# Nanobody designs against a DUF6482 family protein from Pseudomonas aeruginosa

Target sequence: MNMQDLAGRVQAGHIDALHLVSLEGGIYVLEAQMGGRAYPVEDDLGQPVSLRSVEHARQVLRGLDRVPVSLVS

Starting nanobody (both chains numbered sequentially): QVQLQESGGGLVQPGGSLRLSCSASGSSFSDYSLGWYRQALGKQRELVANIFTSGSPLYIDSVKGRFTISRDNAKNMVYLQMNSLKPEDTAVYFCNARKLFGVMSPKIYSYWGQGTQVTVSS

Co-folded model of the target and the binder:
Amino acid sequence: MNMQDLAGRVQAGHIDALHLVSLEGGIYVLEAQMGGRAYPVEDDLGQPVSLRSVEHARQVLRGLDRVPVSLVS
Amino acid sequence: QVQLQESGGGLVQPGGSLRLSCSASGSSFSDYSLGWYRQALGKQRELVANIFTSGSPLYIDSVKGRFTISRDNAKNMVYLQMNSLKPEDTAVYFCNARKLFGVMSPKIYSYWGQGTQVTVSS
Repeated sequence: MNMQDLAGRVQAGHIDALHLVSLEGGIYVLEAQMGGRAYPVEDDLGQPVSLRSVEHARQVLRGLDRVPVSLVS
Repeated sequence: QVQLQESGGGLVQPGGSLRLSCSASGSSFSDYSLGWYRQALGKQRELVANIFTSGSPLYIDSVKGRFTISRDNAKNMVYLQMNSLKPEDTAVYFCNARKLFGVMSPKIYSYWGQGTQVTVSS
């Protein structure tokens, strides 16, 4: 799902959690948990959003405070 | 429990191509995020490509346009097509399968193959 779709689904209460998943080497991806499944969060081009730090993730997720975010290691 | 086996490595000249395969036994891949990692001599293991349960791929910048990751859930296979190979691609390539359990306190279950050697040399 892209960021706009994620925001709408957060507003609708459909997102159980956001997971910041390490792929090693300082590369992180964001996965949304919905209906017992994980969905990668993507940009407008359908590419998975990759992040370089937890701080970068906080900046990307501004305005999505209603859903818990966990670092997964 | 998932057991992974890589194949398709070898010696190739610069500009050549190889296709790596990884098979799983023990469980279906369909719920797993799948990846290829590589480790060159004297270096830390690095991500090459990941393919999510959605089928969306992620590549590191140095392989974009040259490598393609794909998955076949029916066959429990993940592939890495490597084109336009360079000497800097020389490494042991490892298959990885990753699944998260839990929502509030998630845990990663991660499985690795033994690796397959890729050598790009003239």

All structures and effects on binding described here were computed, and none was measured in an experiment.

## Design 1: p.Leu58Tyr and p.Leu100Val

With p.Leu58Tyr in CDR2 and p.Leu100Val in CDR3, predicted binding was essentially unchanged, and the starting nanobody remained the template. Tyr58 kept the leucine's contact with target Ser50 and also reached Ile27. Val100 still lay against target Val21 and Val72 and added His19. Both replacements preserved nonpolar surface, but the extra contacts brought no net gain.

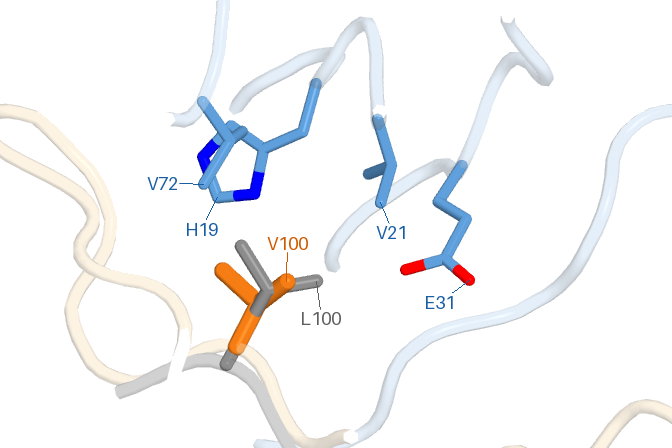
The p.Leu100Val site with target His19, Val21, Glu31 and Val72, showing the old side chain in gray, the new one in orange and target residues in blue. Dashes in these pictures mark polar contacts in a single prediction; a bond that most other predictions lack is treated as absent in the text.

## Design 2: p.Asn50Asp and p.Val103Pro

The combination of p.Asn50Asp in CDR2 and p.Val103Pro in CDR3 ranked far worse than the template. Asp50 touched target Leu23, as the asparagine had, and binder Arg98 now packed there too. Pro103 retained the backbone hydrogen bond to target His19 but lost the valine's contact with Asp16. A negative charge beside a leucine may have been costly, or proline may have strained the loop, but the two effects were not separated.

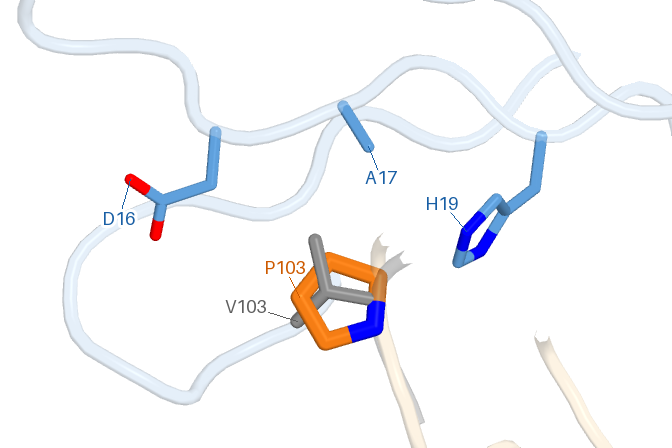
The p.Val103Pro site with target Asp16, Ala17 and His19.

## Design 3: p.Phe52His

In CDR2, p.Phe52His was predicted to be tolerated, without displacing the template. Phe52 had covered target Val29, Pro40 and Pro48, whereas the smaller, more polar histidine reached only Pro40. Binder Thr53 also lost its hydrogen bond to the backbone of target Ala38, and CDR3 lost contact with target Val21 and Ser73. The contacts did not explain why these losses cost so little.

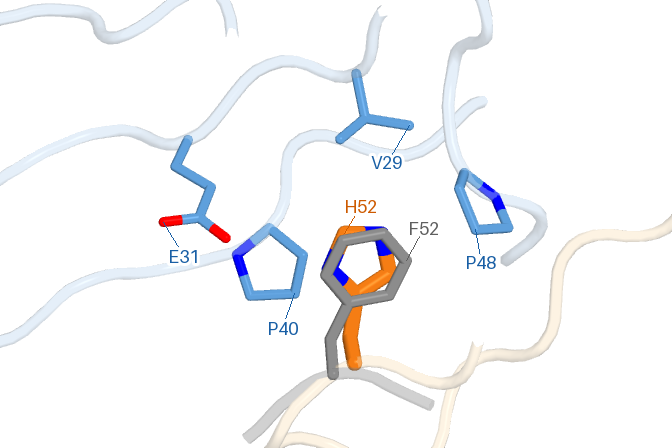
The p.Phe52His site with target Val29, Glu31, Pro40 and Pro48.

## Design 4: p.Leu58Gly

The single mutation p.Leu58Gly sharply reduced predicted binding. Leu58 had rested against target Ser50, and with glycine in its place the nanobody could no longer be positioned reliably on the target. The leucine probably mattered more than its modest contact suggested, either by covering this loop of the target or by steadying CDR2, which glycine would make more flexible.

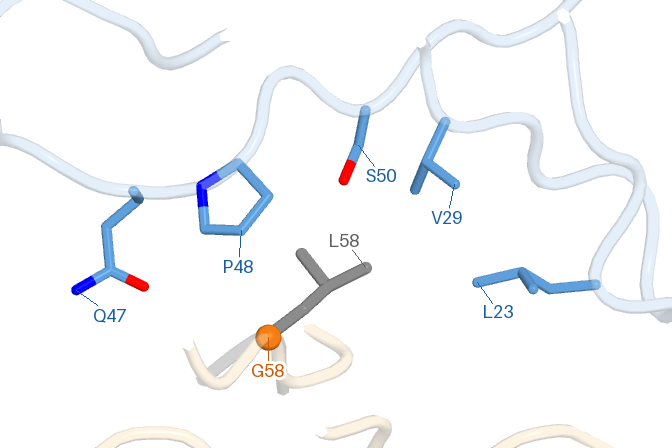
The p.Leu58Gly site with target Leu23, Val29, Gln47, Pro48 and Ser50.

## Design 5: p.Pro57Met and p.Leu58Glu

A design carrying p.Pro57Met and p.Leu58Glu was expected to be a much weaker binder. In the template, Pro57 only grazed target Pro48, while Leu58 met Ser50. The variant yielded no dependable model of the complex. Removing the proline's backbone constraint and exchanging a hydrophobic side chain for a charged one were both plausible causes.

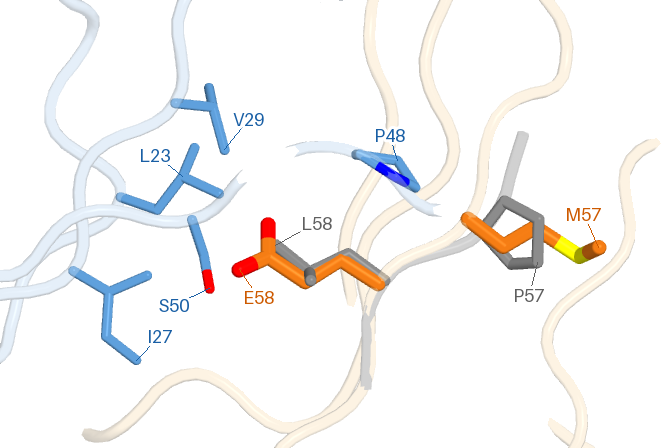
The p.Pro57Met and p.Leu58Glu variant laid onto the template's pose, with target Leu23, Ile27, Val29, Pro48 and Ser50.

## Design 6: p.Ser56Leu and p.Arg98Leu

Together, p.Ser56Leu in CDR2 and p.Arg98Leu in CDR3 were predicted to be severely damaging. Ser56 had hydrogen-bonded to target Glu42 and touched Pro48, and Arg98 had lightly brushed target Val21, Ser22 and Leu23. No convincing binding mode emerged for the variant. A leucine side chain cannot donate a hydrogen bond to Glu42, which may explain part of the loss.

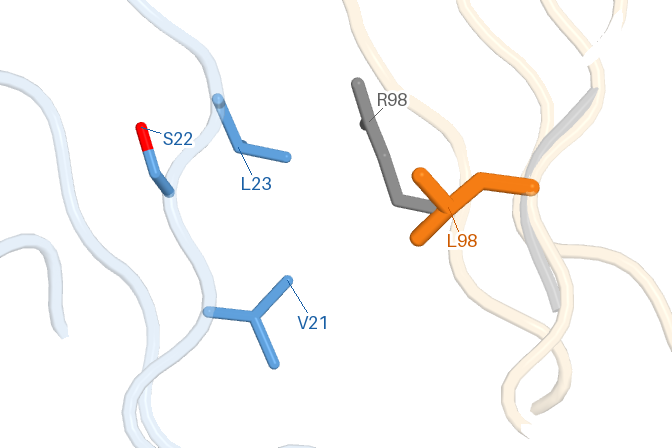
The p.Arg98Leu site laid onto the template's pose, with target Val21, Ser22 and Leu23.

## Design 7: p.Ser56Tyr and p.Arg98Gly

Pairing p.Ser56Tyr with p.Arg98Gly ranked far below the template. The nanobody's placement was again uncertain, leaving no new contacts to interpret. Tyrosine has a hydroxyl, but its rigid ring may have carried that group beyond the point where serine met target Glu42. Glycine at 98 could equally have loosened the base of CDR3.

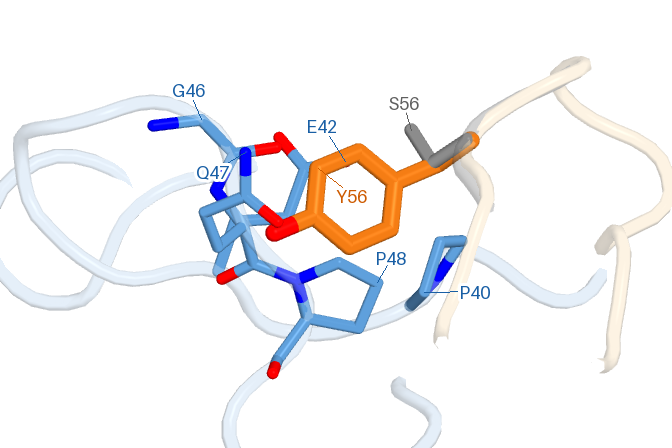
The p.Ser56Tyr site laid onto the template's pose, with target Pro40, Glu42, Gly46, Gln47 and Pro48.

## Design 8: p.Phe52Gly and p.Val103Gly

Predicted binding stayed about level with p.Phe52Gly and p.Val103Gly, and the template was kept. Neither glycine made a persistent contact, so the phenylalanine's packing on target Val29, Pro40 and Pro48 disappeared, as did the valine's interactions with Asp16 and His19. Contacts with target Val21, Ala38 and Pro68 were also lost.

Other CDR2 residues may have compensated. Binder Ser54 hydrogen-bonded to target Glu42, binder Ser56 bonded to the backbone of target Gly46, and binder Leu58 reached target Pro48.

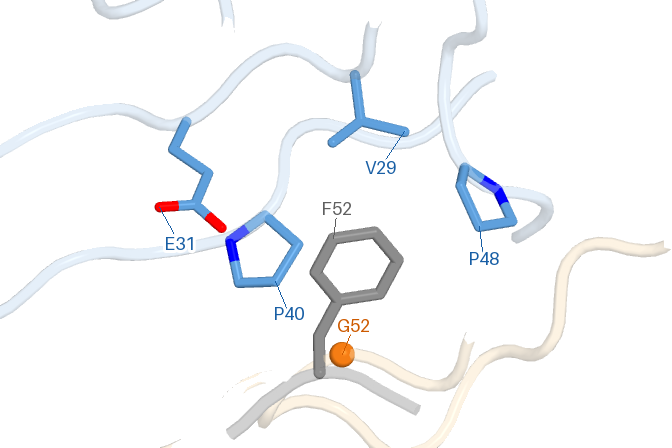
The p.Phe52Gly site with target Val29, Glu31, Pro40 and Pro48.

## Design 9: p.Leu100Val and p.Ile108Leu

The CDR3 mutations p.Leu100Val and p.Ile108Leu improved predicted binding, and this design became the template. Val100 again added target His19 to its contacts with Val21 and Val72. Leu108 kept the isoleucine's contact with target Ser73 but gave up Val72. Binder Arg98 settled against target Leu23, while binder Thr53 lost its bond to target Ala38.

The reshaped aliphatic pair may have fitted these target strands better. Val100 had brought no gain alongside Tyr58, and Leu108 was not tested alone, so neither could take sole credit.

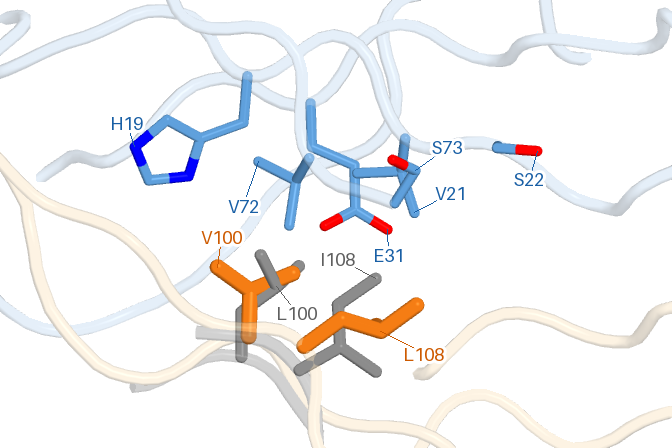
The p.Leu100Val and p.Ile108Leu sites with target His19, Val21, Ser22, Glu31, Val72 and Ser73.

## Design 10: p.Ser56Leu and p.Leu58Asn

Introducing p.Ser56Leu and p.Leu58Asn into the new template greatly reduced predicted binding. The complex could not be modelled with confidence. The pair removed the hydroxyl that had bonded to target Glu42 and put a polar amide where leucine had met target Ser50. Either change could have been responsible.

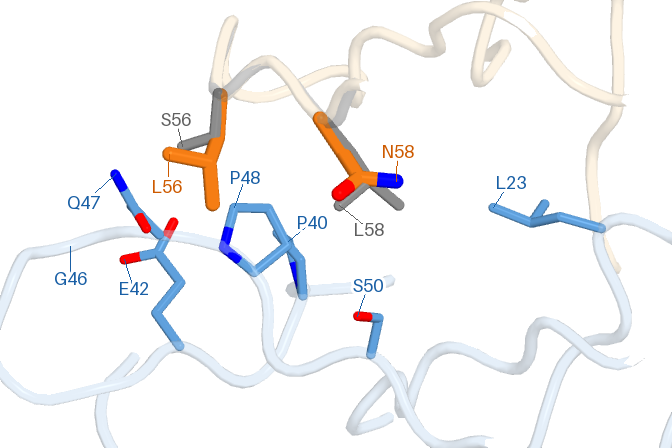
The p.Ser56Leu and p.Leu58Asn variant laid onto the template's pose, with target Leu23, Pro40, Glu42, Pro48 and Ser50.

## Design 11: p.Leu58Val and p.Leu108Pro

With p.Leu58Val and p.Leu108Pro, the nanobody was expected to be a far weaker binder. The leucines had contacted target Ser50 and Ser73, respectively, and without them no reliable pose was found. Valine is hydrophobic but may have been too short at 58, while proline may have distorted CDR3.

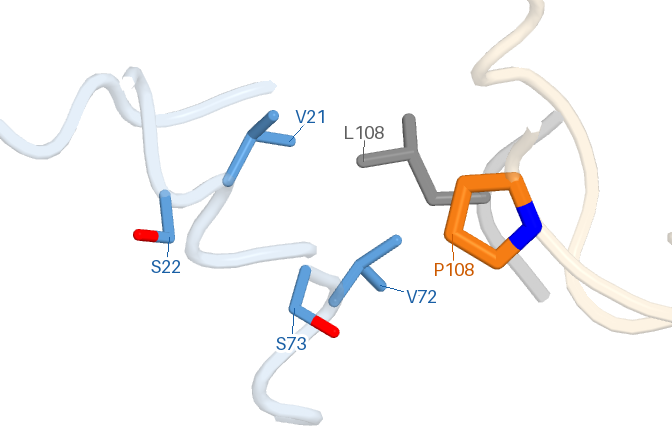
The p.Leu108Pro site with target Val21, Ser22, Val72 and Ser73.

## Design 12: p.Thr53Ala and p.Ser56Arg

The CDR2 pair p.Thr53Ala and p.Ser56Arg ranked level with the template and was not carried forward. Thr53 had only skimmed target Ala38, and alanine made no lasting contact. Arg56 replaced the serine's hydrogen bond to target Glu42 with a salt bridge and touched Gly46 instead of Pro48. Binder Asn50 lost contact with target Leu23. Position 56 could therefore accommodate a large side chain, perhaps because this one was flexible and still paired with the carboxylate.

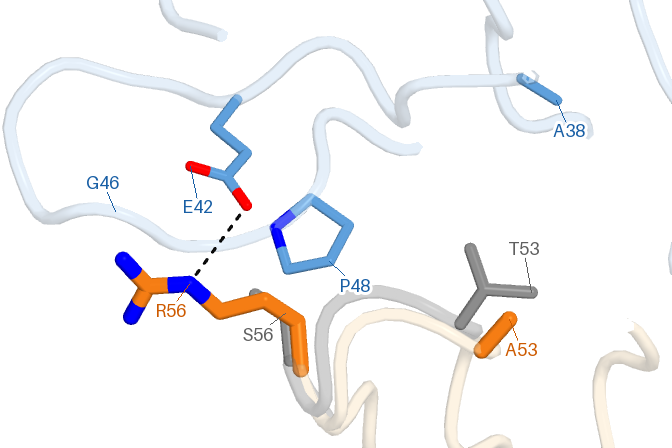
The p.Thr53Ala and p.Ser56Arg sites with target Ala38, Glu42, Gly46 and Pro48.

## Design 13: p.Ser54Thr

On its own, p.Ser54Thr was predicted to be advantageous, and it joined the template. Thr54 lay against target Pro40, as the serine had. Binder Thr53 regained its hydrogen bond to the backbone of target Ala38, although binder Val100 lost target Val21. Threonine keeps the hydroxyl and adds a methyl group, which may have fitted the proline ring more snugly or restrained CDR2.

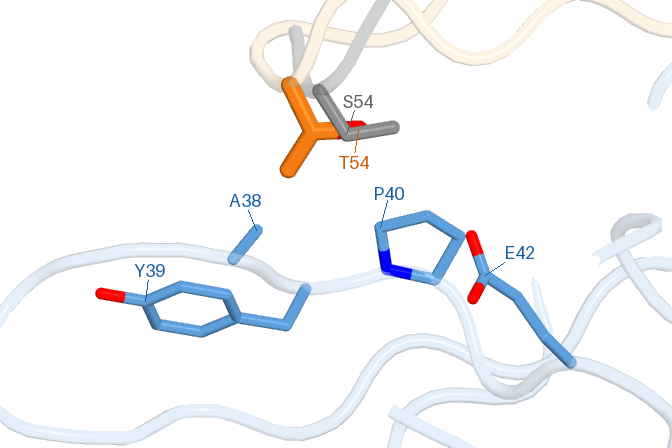
The p.Ser54Thr site with target Ala38, Tyr39, Pro40 and Glu42.

## Design 14: p.Arg98Tyr and p.Met104Tyr

Predicted binding improved with p.Arg98Tyr and p.Met104Tyr in CDR3, and both entered the template. Arg98 had packed only on target Leu23, whereas Tyr98 covered Val21 and Leu23 and hydrogen-bonded to Glu31. A ring tipped with a hydroxyl seemed well matched to this nonpolar patch with an acid beside it. Tyr104 preserved the methionine's contact with target Pro68, and its own contribution was unknown.

Binder Arg45 and Phe52 gained packing on target Glu24 and Glu31, respectively. Meanwhile, binder Tyr37 lost its hydrogen bond to the backbone of target Leu23, and binder Leu47 and Asn50 lost contact with that leucine.

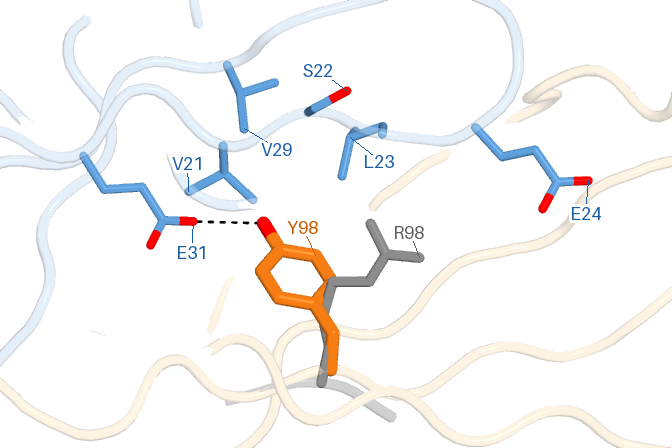
The p.Arg98Tyr site with target Val21, Ser22, Leu23, Glu24, Val29 and Glu31.

## Design 15: p.Phe52Ile and p.Pro57Arg

The design with p.Phe52Ile and p.Pro57Arg ranked worse than the template. Ile52 retained target Pro40 and Pro48 but not Val29 or Glu31, and Arg57, like the proline, was only marginally in contact. Binder Tyr37 and Leu47 returned to target Leu23, while binder Tyr98 lost its bond to target Glu31 and packing on target Glu24 and Asp16 diminished.

Since histidine and glycine had been tolerated at 52 in the starting nanobody, a smaller side chain was not an obvious explanation. The ring may have mattered more alongside Tyr98, or the cost may have come from replacing Pro57.

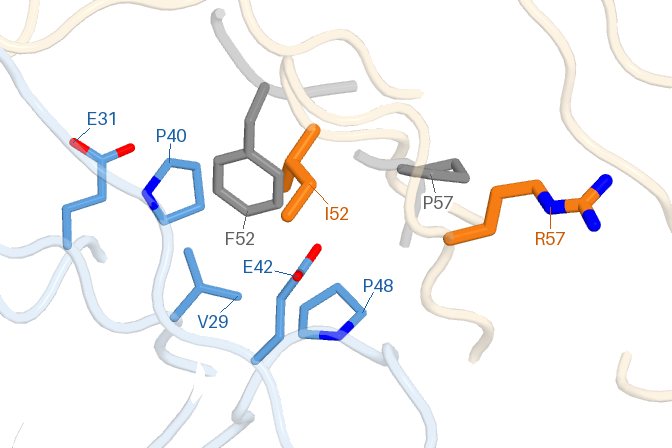
The p.Phe52Ile and p.Pro57Arg sites with target Val29, Glu31, Pro40, Glu42 and Pro48.

## Design 16: p.Thr53Ala

Tested alone, p.Thr53Ala left predicted binding effectively unchanged, and the template kept its threonine. Thr53 had been only loosely in touch with target Ala38, and alanine made no stable contact, while binder Val100 regained target Val21. The threonine side chain appeared to contribute little.

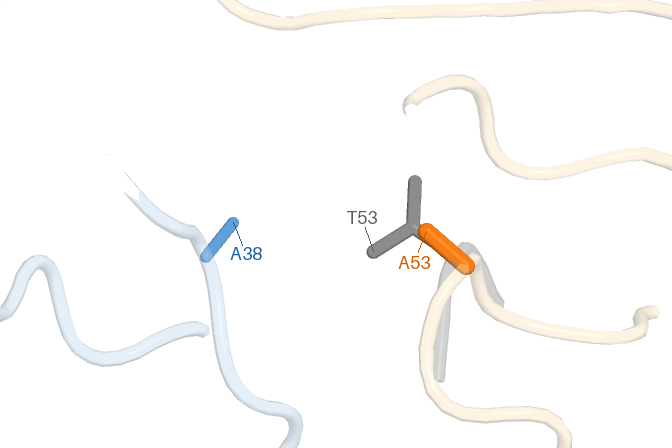
The p.Thr53Ala site with target Ala38.

## Design 17: p.Tyr98Ser

The mutation p.Tyr98Ser was predicted to be damaging and was not retained. Serine kept neither the tyrosine's packing on target Val21 and Leu23 nor its hydrogen bond to Glu31. Binder Arg45 also lost its packing on target Glu24, and the return of binder Tyr37 and Leu47 to target Leu23 did not make up the difference. A hydroxyl alone was apparently insufficient without the ring to cover the patch and extend its reach.

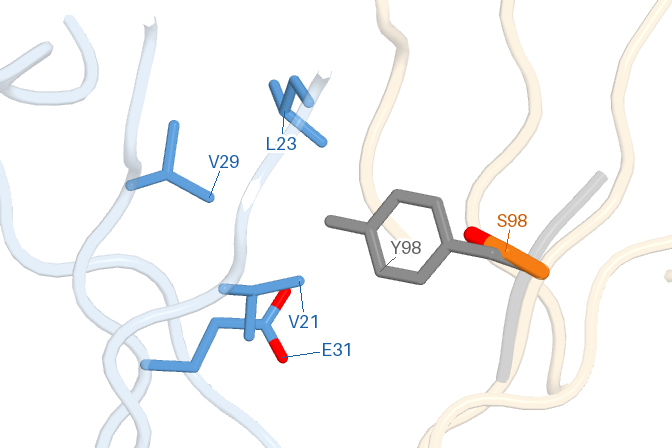
The p.Tyr98Ser site with target Val21, Leu23, Val29 and Glu31.

## The final template

Design 14 was the best overall, carrying p.Ser54Thr, p.Arg98Tyr, p.Leu100Val, p.Met104Tyr and p.Ile108Leu. It ranked far better than the starting nanobody, and its interface was predicted with confidence.

Final sequence: QVQLQESGGGLVQPGGSLRLSCSASGSSFSDYSLGWYRQALGKQRELVANIFTTGSPLYIDSVKGRFTISRDNAKNMVYLQMNSLKPEDTAVYFCNAYKVFGVYSPKLYSYWGQGTQVTVSS

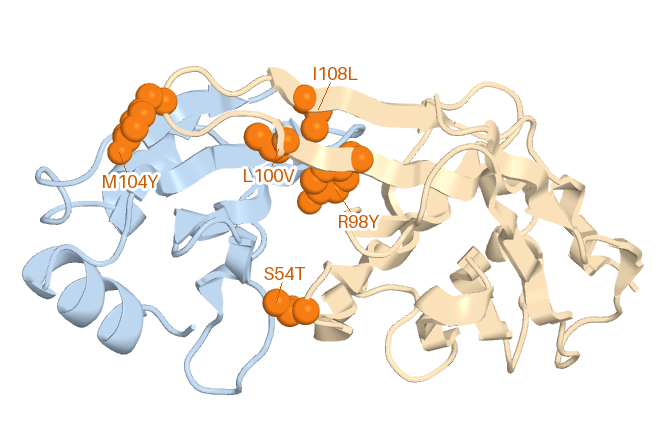
The whole final complex, with the target in pale blue, the binder in pale orange and side chains that differ from the start as orange spheres.

## What the predictions favored on this target

In CDR3, the predictions favored tyrosine at 98, covering target Val21 and Leu23 and bonding to Glu31. They also favored Val100 and Leu108 as a pair, against target Val72 and Ser73. Tyr104 lay on target Pro68, though its benefit was not isolated. Binder Val103 met target Asp16 and His19 but appeared replaceable by glycine, and binder Pro106 rested on target His19, Ser70 and Val72. The framework held target Glu24 through Tyr37, Trp112 and a salt bridge from Arg45. Pro106 and these framework residues were never varied.

In CDR2, the predictions favored threonine at 54, against target Tyr39 and Pro40. Position 56 appeared to need a suitable partner for target Glu42, either serine or arginine. Position 58, near target Pro48 and Ser50, suited a large hydrophobic side chain such as leucine or tyrosine. Phe52 made broad contact but was replaceable in the starting nanobody, and position 53 accepted alanine.

The clearest changes to avoid were glycine at 58 and serine at 98, each of which reduced predicted binding on its own. The other warnings came only from paired mutations and were less certain: aspartate at 50, isoleucine at 52, leucine or tyrosine at 56, replacement of Pro57, glutamate, asparagine or valine at 58, leucine or glycine at 98, and proline at 103 or 108.